User: The target is a bacterial acetolactate synthase small subunit. Its site mixes charged side chains with hydrophobic patches across a helix and a strand, so a binder has to cover the greasy parts without leaving polar groups unpaired. How does this antibody Fv begin?

Target: MHNTSNVIIQLTVNNHPGVMSHITGLFSRRAFNLEGILCGRLENGKVSRMYLLVKRDERMEQIIKQLEKLYDVMEVCVCVNYNAALFDDIHELIQENK

Starting design: VH: QITLKESGPTLVKPTQTLTLTCTFSGFTFKKGSDRISWIRQPPGKALEWLASINSIDNKEYNPSLKSRLTVTKDTSKNQVVLTMTNMDPVDTATYYCARRESFYIDYWGQGTLVTVSS VL: DIQMTQSPSSLSTSVGDRVTITCRASQDIYSFLAWYQQKPGKAPKLLIYDAKKLQSGVASRFSGSGSGTDFTFTISSLQPEDVATYFCQQYLIELRTFGQGTKLEIK

Folding the sequences together gives this model.
Amino acid sequence: MHNTSNVIIQLTVNNHPGVMSHITGLFSRRAFNLEGILCGRLENGKVSRMYLLVKRDERMEQIIKQLEKLYDVMEVCVCVNYNAALFDDIHELIQENK
Amino acid sequence: QITLKESGPTLVKPTQTLTLTCTFSGFTFKKGSDRISWIRQPPGKALEWLASINSIDNKEYNPSLKSRLTVTKDTSKNQVVLTMTNMDPVDTATYYCARRESFYIDYWGQGTLVTVSS
Amino acid sequence: DIQMTQSPSSLSTSVGDRVTITCRASQDIYSFLAWYQQKPGKAPKLLIYDAKKLQSGVASRFSGSGSGTDFTFTISSLQPEDVATYFCQQYLIELRTFGQGTKLEIK
Repeated sequence: MHNTSNVIIQLTVNNHPGVMSHITGLFSRRAFNLEGILCGRLENGKVSRMYLLVKRDERMEQIIKQLEKLYDVMEVCVCVNYNAALFDDIHELIQENK
Repeated sequence: QITLKESGPTLVKPTQTLTLTCTFSGFTFKKGSDRISWIRQPPGKALEWLASINSIDNKEYNPSLKSRLTVTKDTSKNQVVLTMTNMDPVDTATYYCARRESFYIDYWGQGTLVTVSS
Repeated sequence: DIQMTQSPSSLSTSVGDRVTITCRASQDIYSFLAWYQQKPGKAPKLLIYDAKKLQSGVASRFSGSGSGTDFTFTISSLQPEDVATYFCQQYLIELRTFGQGTKLEIK
């Protein structure tokens, strides 16, 4: 038995002002909670990779399709096998880089 | 009209490296979600996804085969190239390239049978 | 990984009969499922996407239903040109997986 209630929505997006606001706005308008967000630039800085931690929900299908249709969203996929420490230990990142 | 065609050797010896080329026409990459994918089908078995690449060189690989696979593209030639190292007789299959617009595959190439034997 | 289990593995029936093929996913894939037809020696052809939606140019005798983990593909009245292998594919996650296929033959 393992964590069966959480998945990661992985996005590749254009690195433009406002893209994160549009993405998070989709969730807030549906009262769909984001349990975690990580975002970082890919090579050359023109695109970013976002990882959205969410609980499984019946609205997931609609959210995924709507995310894919946003102008600055290039790709959307789901990760069901992820390292839980990625989000659980996020507060340790700064201490480890000290 | 959209077409994809696979080319490369039809017979490869064990341990050799396979290189396959997908030449496509009738479409251009409009968005990063458009991908060319490589998929294989061993005789009598299920289709297995291998790798994909999009217009901005974002690459994805089947994790069980990742150490053996490389996918690249040459946009000026409308080509995508798959390289698979250390071929074994169990890798005998028909290899397809296919286009994915967003989520599902809408066009497939005709496929090429690659046989791996001594 | 998400495993796709398809049933039956083969089916032999008569022209005009109703054909039903099922596909079960090991995890909830919502409606991120496609059905393909593959005739001998040919590349697969997309018939159904999003579990229920008919691809343009595909005959209306083909249909799909289901969501979540249990999906059904139906040919309402089998025609001679429908001899093929049919398989499902999930596309919820990037690692796309396929059902093993159902070989359909006419008696």

Advisor: All structures and outcomes here are computed predictions, untested by experiment. Numbering runs sequentially along each chain, not by an antibody scheme, and binder residues are marked VH or VL.

Along the target helix, VL Y30, VL F32 and VH F103 supply aromatic surface. VL S31 hydrogen-bonds to target E61, while VL D50 and VH K31 form salt bridges with target K65 and E68, respectively. On the strand, VH S33 bonds to the backbone of target M74, VH R35 pairs with target E75, and VL L92 and I93 cover target V78.

User: What happens with VL L to V at position 92 and I to L at position 93?

Advisor: This variant ranks far worse than the start. Both original CDR-L3 residues rest on target V78, and VL I93 also reaches target V80. The swaps keep the loop hydrophobic, yet no reliable pose emerges. Side-chain shape may matter here, though either swap could be responsible.

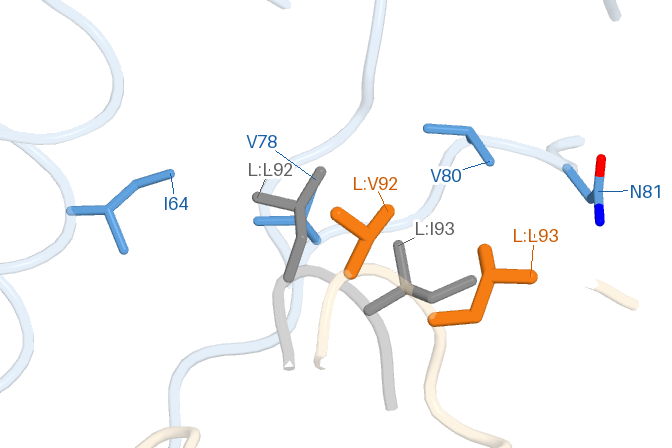
VL L to V at position 92 and I to L at position 93, with old side chains gray, new ones orange, and target I64, V78, V80 and N81 blue. Dashes in these pictures mark polar contacts in a single prediction; only those that persist from model to model count as bonds in the text.

User: And VH T to V at position 28 with VL L to F at position 92?

Advisor: The pair comes out ahead in the prediction and becomes the incumbent, the design that further swaps build on. Where the leucine meets only target V78, VL F92 also reaches target R56, M60 and I64, spanning strand and helix. VH position 28 has no lasting contact either way, so the larger ring is the likelier cause, though it is not tested alone.

Elsewhere, VH G32 and VL E94 gain backbone hydrogen bonds with target M74 and V78, respectively, and VH N58 bonds to target E75. VH I56 loses target V47, and VL I93 loses target V78.

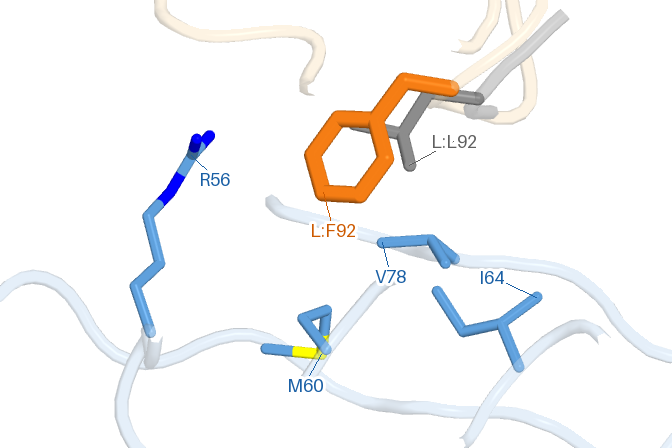
VL L to F at position 92, with target R56, M60, I64 and V78.

User: What about VH G to S at position 32, VH S to G at position 33 and VL D to I at position 50?

Advisor: Together they are predicted to be very damaging. In the incumbent, both VH residues bond backbone to backbone with target M74, and VL D50 pairs with target K65. Isoleucine cannot make that salt bridge, and moving the glycine may change how the loop bends. With no dependable pose, these explanations remain guesses.

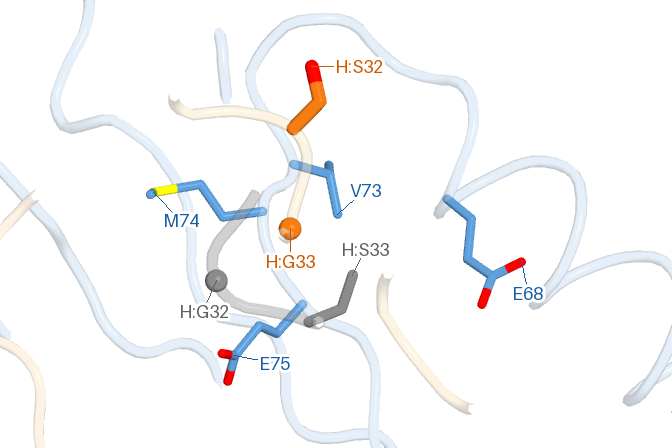
VH G to S at position 32 and S to G at position 33, with target E68, V73, M74 and E75.

User: Suppose VH takes N to Y at position 54, while VL takes Y to H at position 30 and I to M at position 93?

Advisor: That variant falls far behind in the prediction and cannot be placed with confidence. The incumbent uses VH N54 to hydrogen-bond to target E75 and VL I93 to cover target V80. VL Y30 lies against target M60 and E61 while bonding to the backbone of target D57. Histidine may be too short for both jobs, but its effect is mixed with the others.

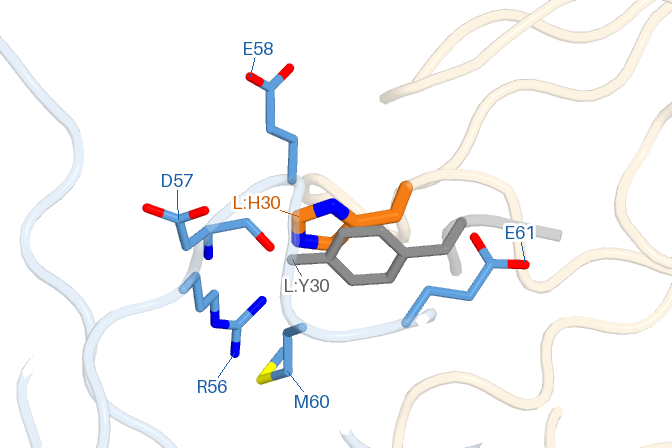
VL Y to H at position 30, with target R56, D57, E58, M60 and E61.

User: How do VH R to N at position 35 and VL S to I at position 31 fare?

Advisor: They rank far worse, with no trustworthy pose. Asparagine lacks the charge and reach that let VH R35 pair with target E75. Isoleucine replaces the small hydroxyl side chain of VL S31, which bonds to target E61, with nonpolar bulk. Either swap could leave a carboxylate poorly partnered.

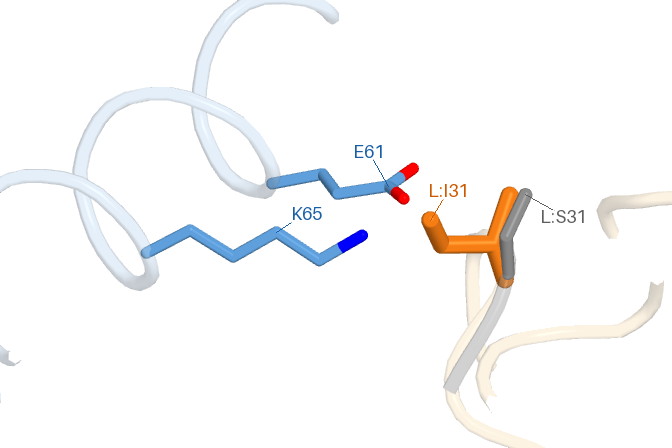
VL S to I at position 31, laid onto the incumbent's pose beside target E61 and K65.

User: What does VL E to P at position 94 do?

Advisor: It comes out behind in the prediction. VL E94 shares a backbone hydrogen bond with target V78, whereas proline only grazes target C77 and V78. Proline has no amide hydrogen and restricts the backbone, which probably suits strand pairing poorly. VL I93 regains target V78, but VL S31 loses its backbone bond to target E61.

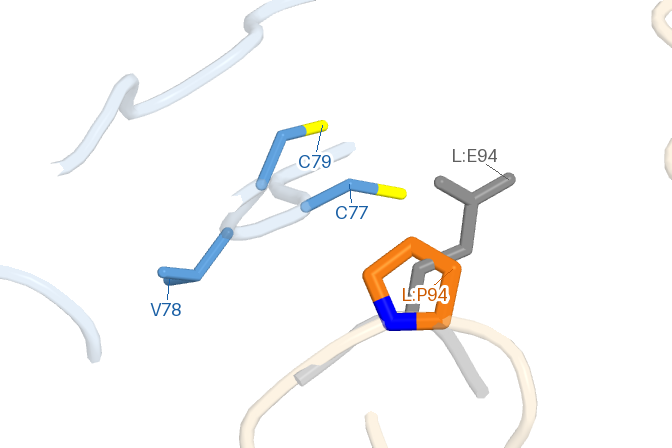
VL E to P at position 94, with target C77, V78 and C79.

User: And VH K to N at position 31 with S to H at position 33?

Advisor: These are predicted to be tolerated, ranking about level, so the incumbent stays. VH K31 pairs with target E68, bonds to the backbone of target E68, L70 and V73, and leans on target M74; asparagine merely brushes that methionine. VH H33 trades the serine's backbone bond with target M74 for packing against it and bonds to the backbone of target Y71 and V73.

VH G32 and N58 also lose their hydrogen bonds, and VL F92 leaves target I64. The histidine may compensate, but the contacts do not fully explain the even result.

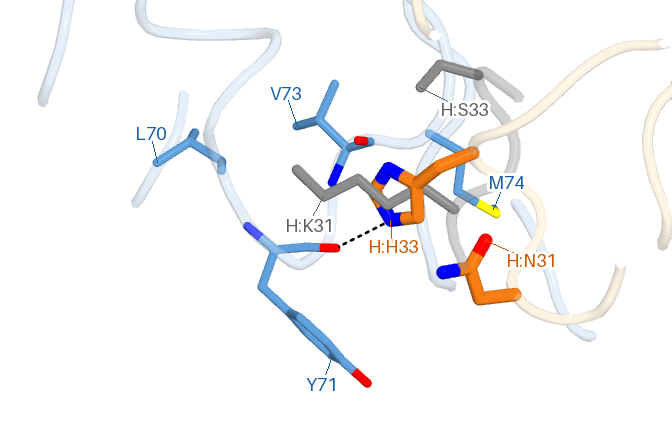
VH K to N at position 31 and S to H at position 33, with the old binder laid onto the new pose beside target L70, Y71, V73 and M74.

User: What about VH I to L at position 56, VH N to S at position 58 and VL Y to D at position 30?

Advisor: The prediction puts this variant far behind, without a settled pose. In the incumbent, VH I56 touches target M74 and VH N58 bonds to target E75. Aspartate at VL position 30 removes the ring and brings negative charge near target D57, E58 and E61. Repulsion is plausible, although the VH swaps may contribute.

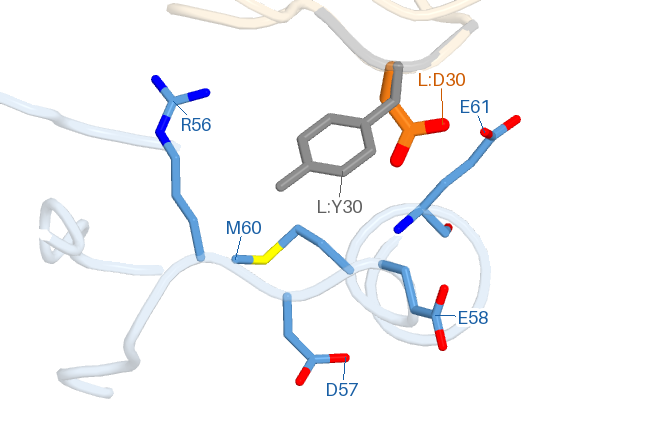
VL Y to D at position 30, laid onto the incumbent's pose beside target R56, D57, E58, M60 and E61.

User: How about VL S to N at position 31 alone?

Advisor: It ranks far worse. VL S31 holds target E61 through both backbone and side chain, and with asparagine no reliable pose remains. Polarity alone is apparently not enough. The spot seems to need serine's compact geometry, which also fits the earlier isoleucine variant.

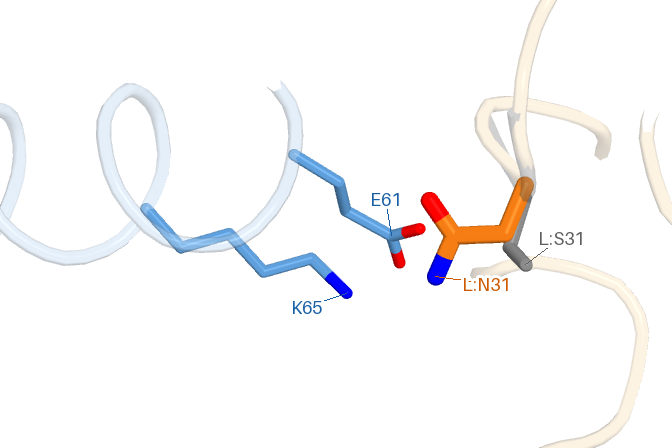
VL S to N at position 31, laid onto the incumbent's pose beside target E61 and K65.

User: What follows from VH N to Q at position 54 and VL Y to K at position 30?

Advisor: The combination is predicted to be severely damaging, and its placement is uncertain. Glutamine lengthens the side chain that bonds to target E75. Lysine might seem suited to the acidic patch around target D57 and E61, but it lacks the flat ring that covers target M60. Shape may count for more than charge there, though neither swap is isolated.

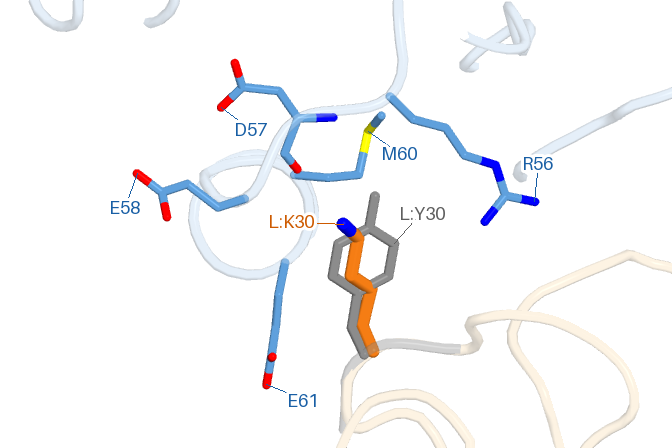
VL Y to K at position 30, laid onto the incumbent's pose beside target R56, D57, E58, M60 and E61.

User: In VH, what about S to N at position 55, I to L at position 56 and N to D at position 58?

Advisor: This variant ranks better, and all three swaps carry forward. VH D58 gives up the asparagine's hydrogen bond to target E75 and forms a salt bridge with target R49. VH L56 covers target M74 as isoleucine does, and VH position 55 still makes no consistent contact.

The new charge pair may explain the gain, despite placing the aspartate near the negative target E75. VH N54 also loses its bond to that glutamate, suggesting that this bond is dispensable.

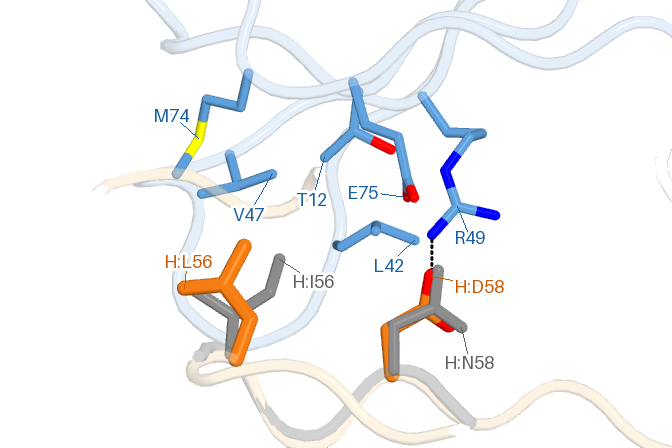
VH N to D at position 58 and I to L at position 56, with target residues including V47, R49, M74 and E75.

User: And VH S to T at position 102 with VL F to T at position 92?

Advisor: They come out far behind the new incumbent, with no convincing predicted pose. Threonine is probably too small to replace VL F92 across target R56, M60, I64 and V78. At VH position 102 it keeps a hydroxyl, but its extra methyl could disturb the bond to target E68.

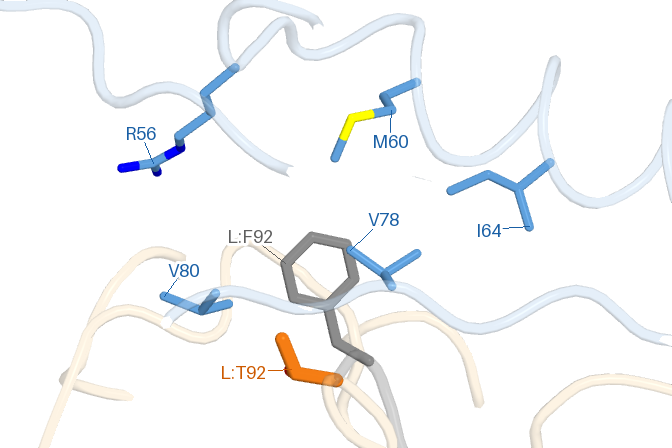
VL F to T at position 92, with target R56, M60, I64, V78 and V80.

User: What does VH E to H at position 60 do?

Advisor: It is predicted to be advantageous and joins the incumbent. VH E60 sits near the like charge of target E75, whereas histidine only skims target Q10 and C77. VL E94 also gains contact with target C77. With so little new packing, relief of repulsion is the likely explanation.

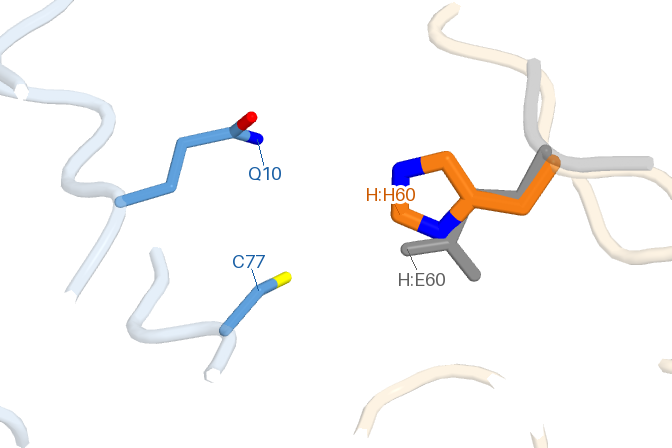
VH E to H at position 60, with target Q10 and C77.

User: What about VH G to S at position 32, VH L to Y at position 56 and VL Y to L at position 30?

Advisor: The variant ranks worse, and its pose shifts. VL L30 lies against target R56, D57 and E58, giving up the tyrosine's hydrogen bond and its hold on target M60 and E61. VH S32 bonds to the backbone of target E68 in place of M74, though both it and VH Y56 touch that methionine.

VH N54 gains a bond to the target M74 backbone, but VH S33 loses its own, and VH D58 loses its salt bridge with target R49. The new contacts apparently fail to repay these losses, and no single swap can be blamed.

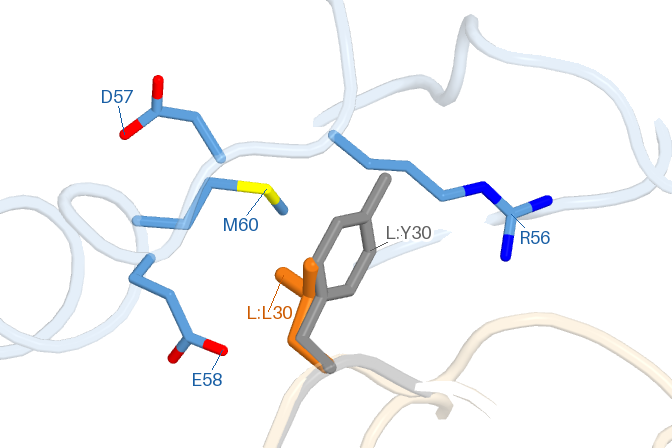
VL Y to L at position 30, with the old binder laid onto the new pose beside target R56, D57, E58 and M60.

User: And VL I to V at position 93?

Advisor: It ranks about the same, so the incumbent keeps isoleucine. Both side chains touch target V78 and V80 in this comparison, suggesting that the smaller branched residue covers enough of the patch.

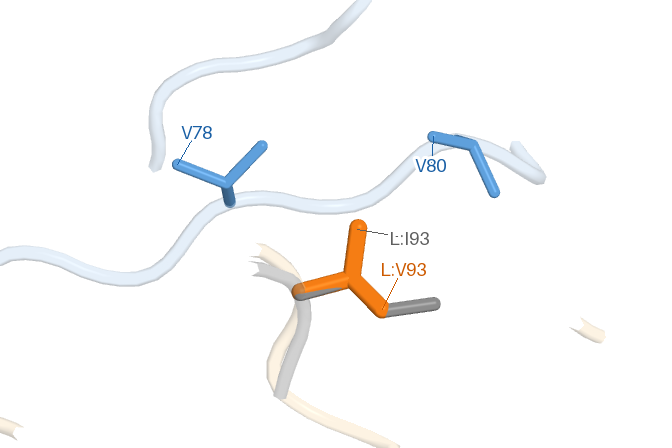
VL I to V at position 93, with target V78 and V80.

User: Which design is best overall?

Advisor: The incumbent carrying VH V28, N55, L56, D58 and H60 with VL F92. It ranks far better than the start, and its interface is predicted with confidence.

Final design: VH: QITLKESGPTLVKPTQTLTLTCTFSGFVFKKGSDRISWIRQPPGKALEWLASINNLDDKHYNPSLKSRLTVTKDTSKNQVVLTMTNMDPVDTATYYCARRESFYIDYWGQGTLVTVSS VL: DIQMTQSPSSLSTSVGDRVTITCRASQDIYSFLAWYQQKPGKAPKLLIYDAKKLQSGVASRFSGSGSGTDFTFTISSLQPEDVATYFCQQYFIELRTFGQGTKLEIK

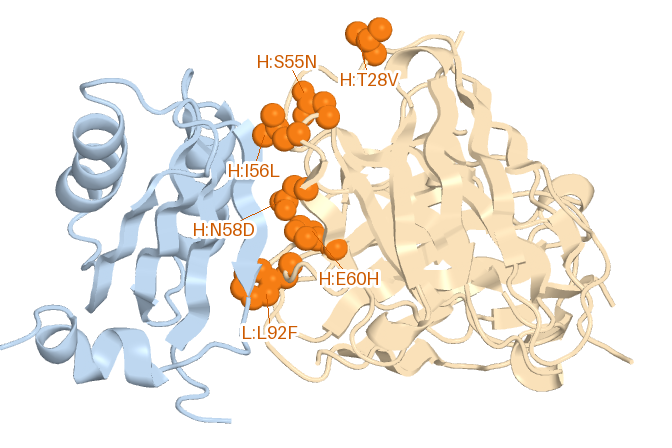
The whole final complex, with the target pale blue, the binder pale orange and side chains that differ from the start as orange spheres.

User: So what does this target want from a binder?

Advisor: The predictions favor aromatic cover along the helix from VL Y30, VL F32 and VH F103, with VL F92 bridging to the strand. Beside it, VL position 93 accepts isoleucine or valine. They also favor backbone pairing with the strand, through VH G32 and S33 at target M74 and VL E94 at target V78, although VH N31 with H33 offers a comparable arrangement.

The target's charges are best met by well-placed partners: a small serine at VL position 31 for target E61, VH K31 and S102 for target E68, VH R35 and R100 for target E75, VL D50 for target K65, and VH D58 for target R49.

Single swaps argue against asparagine at VL position 31, proline at VL position 94 and glutamate at VH position 60. Less directly, combined swaps argue against replacing VL Y30 or putting a small side chain at VL position 92.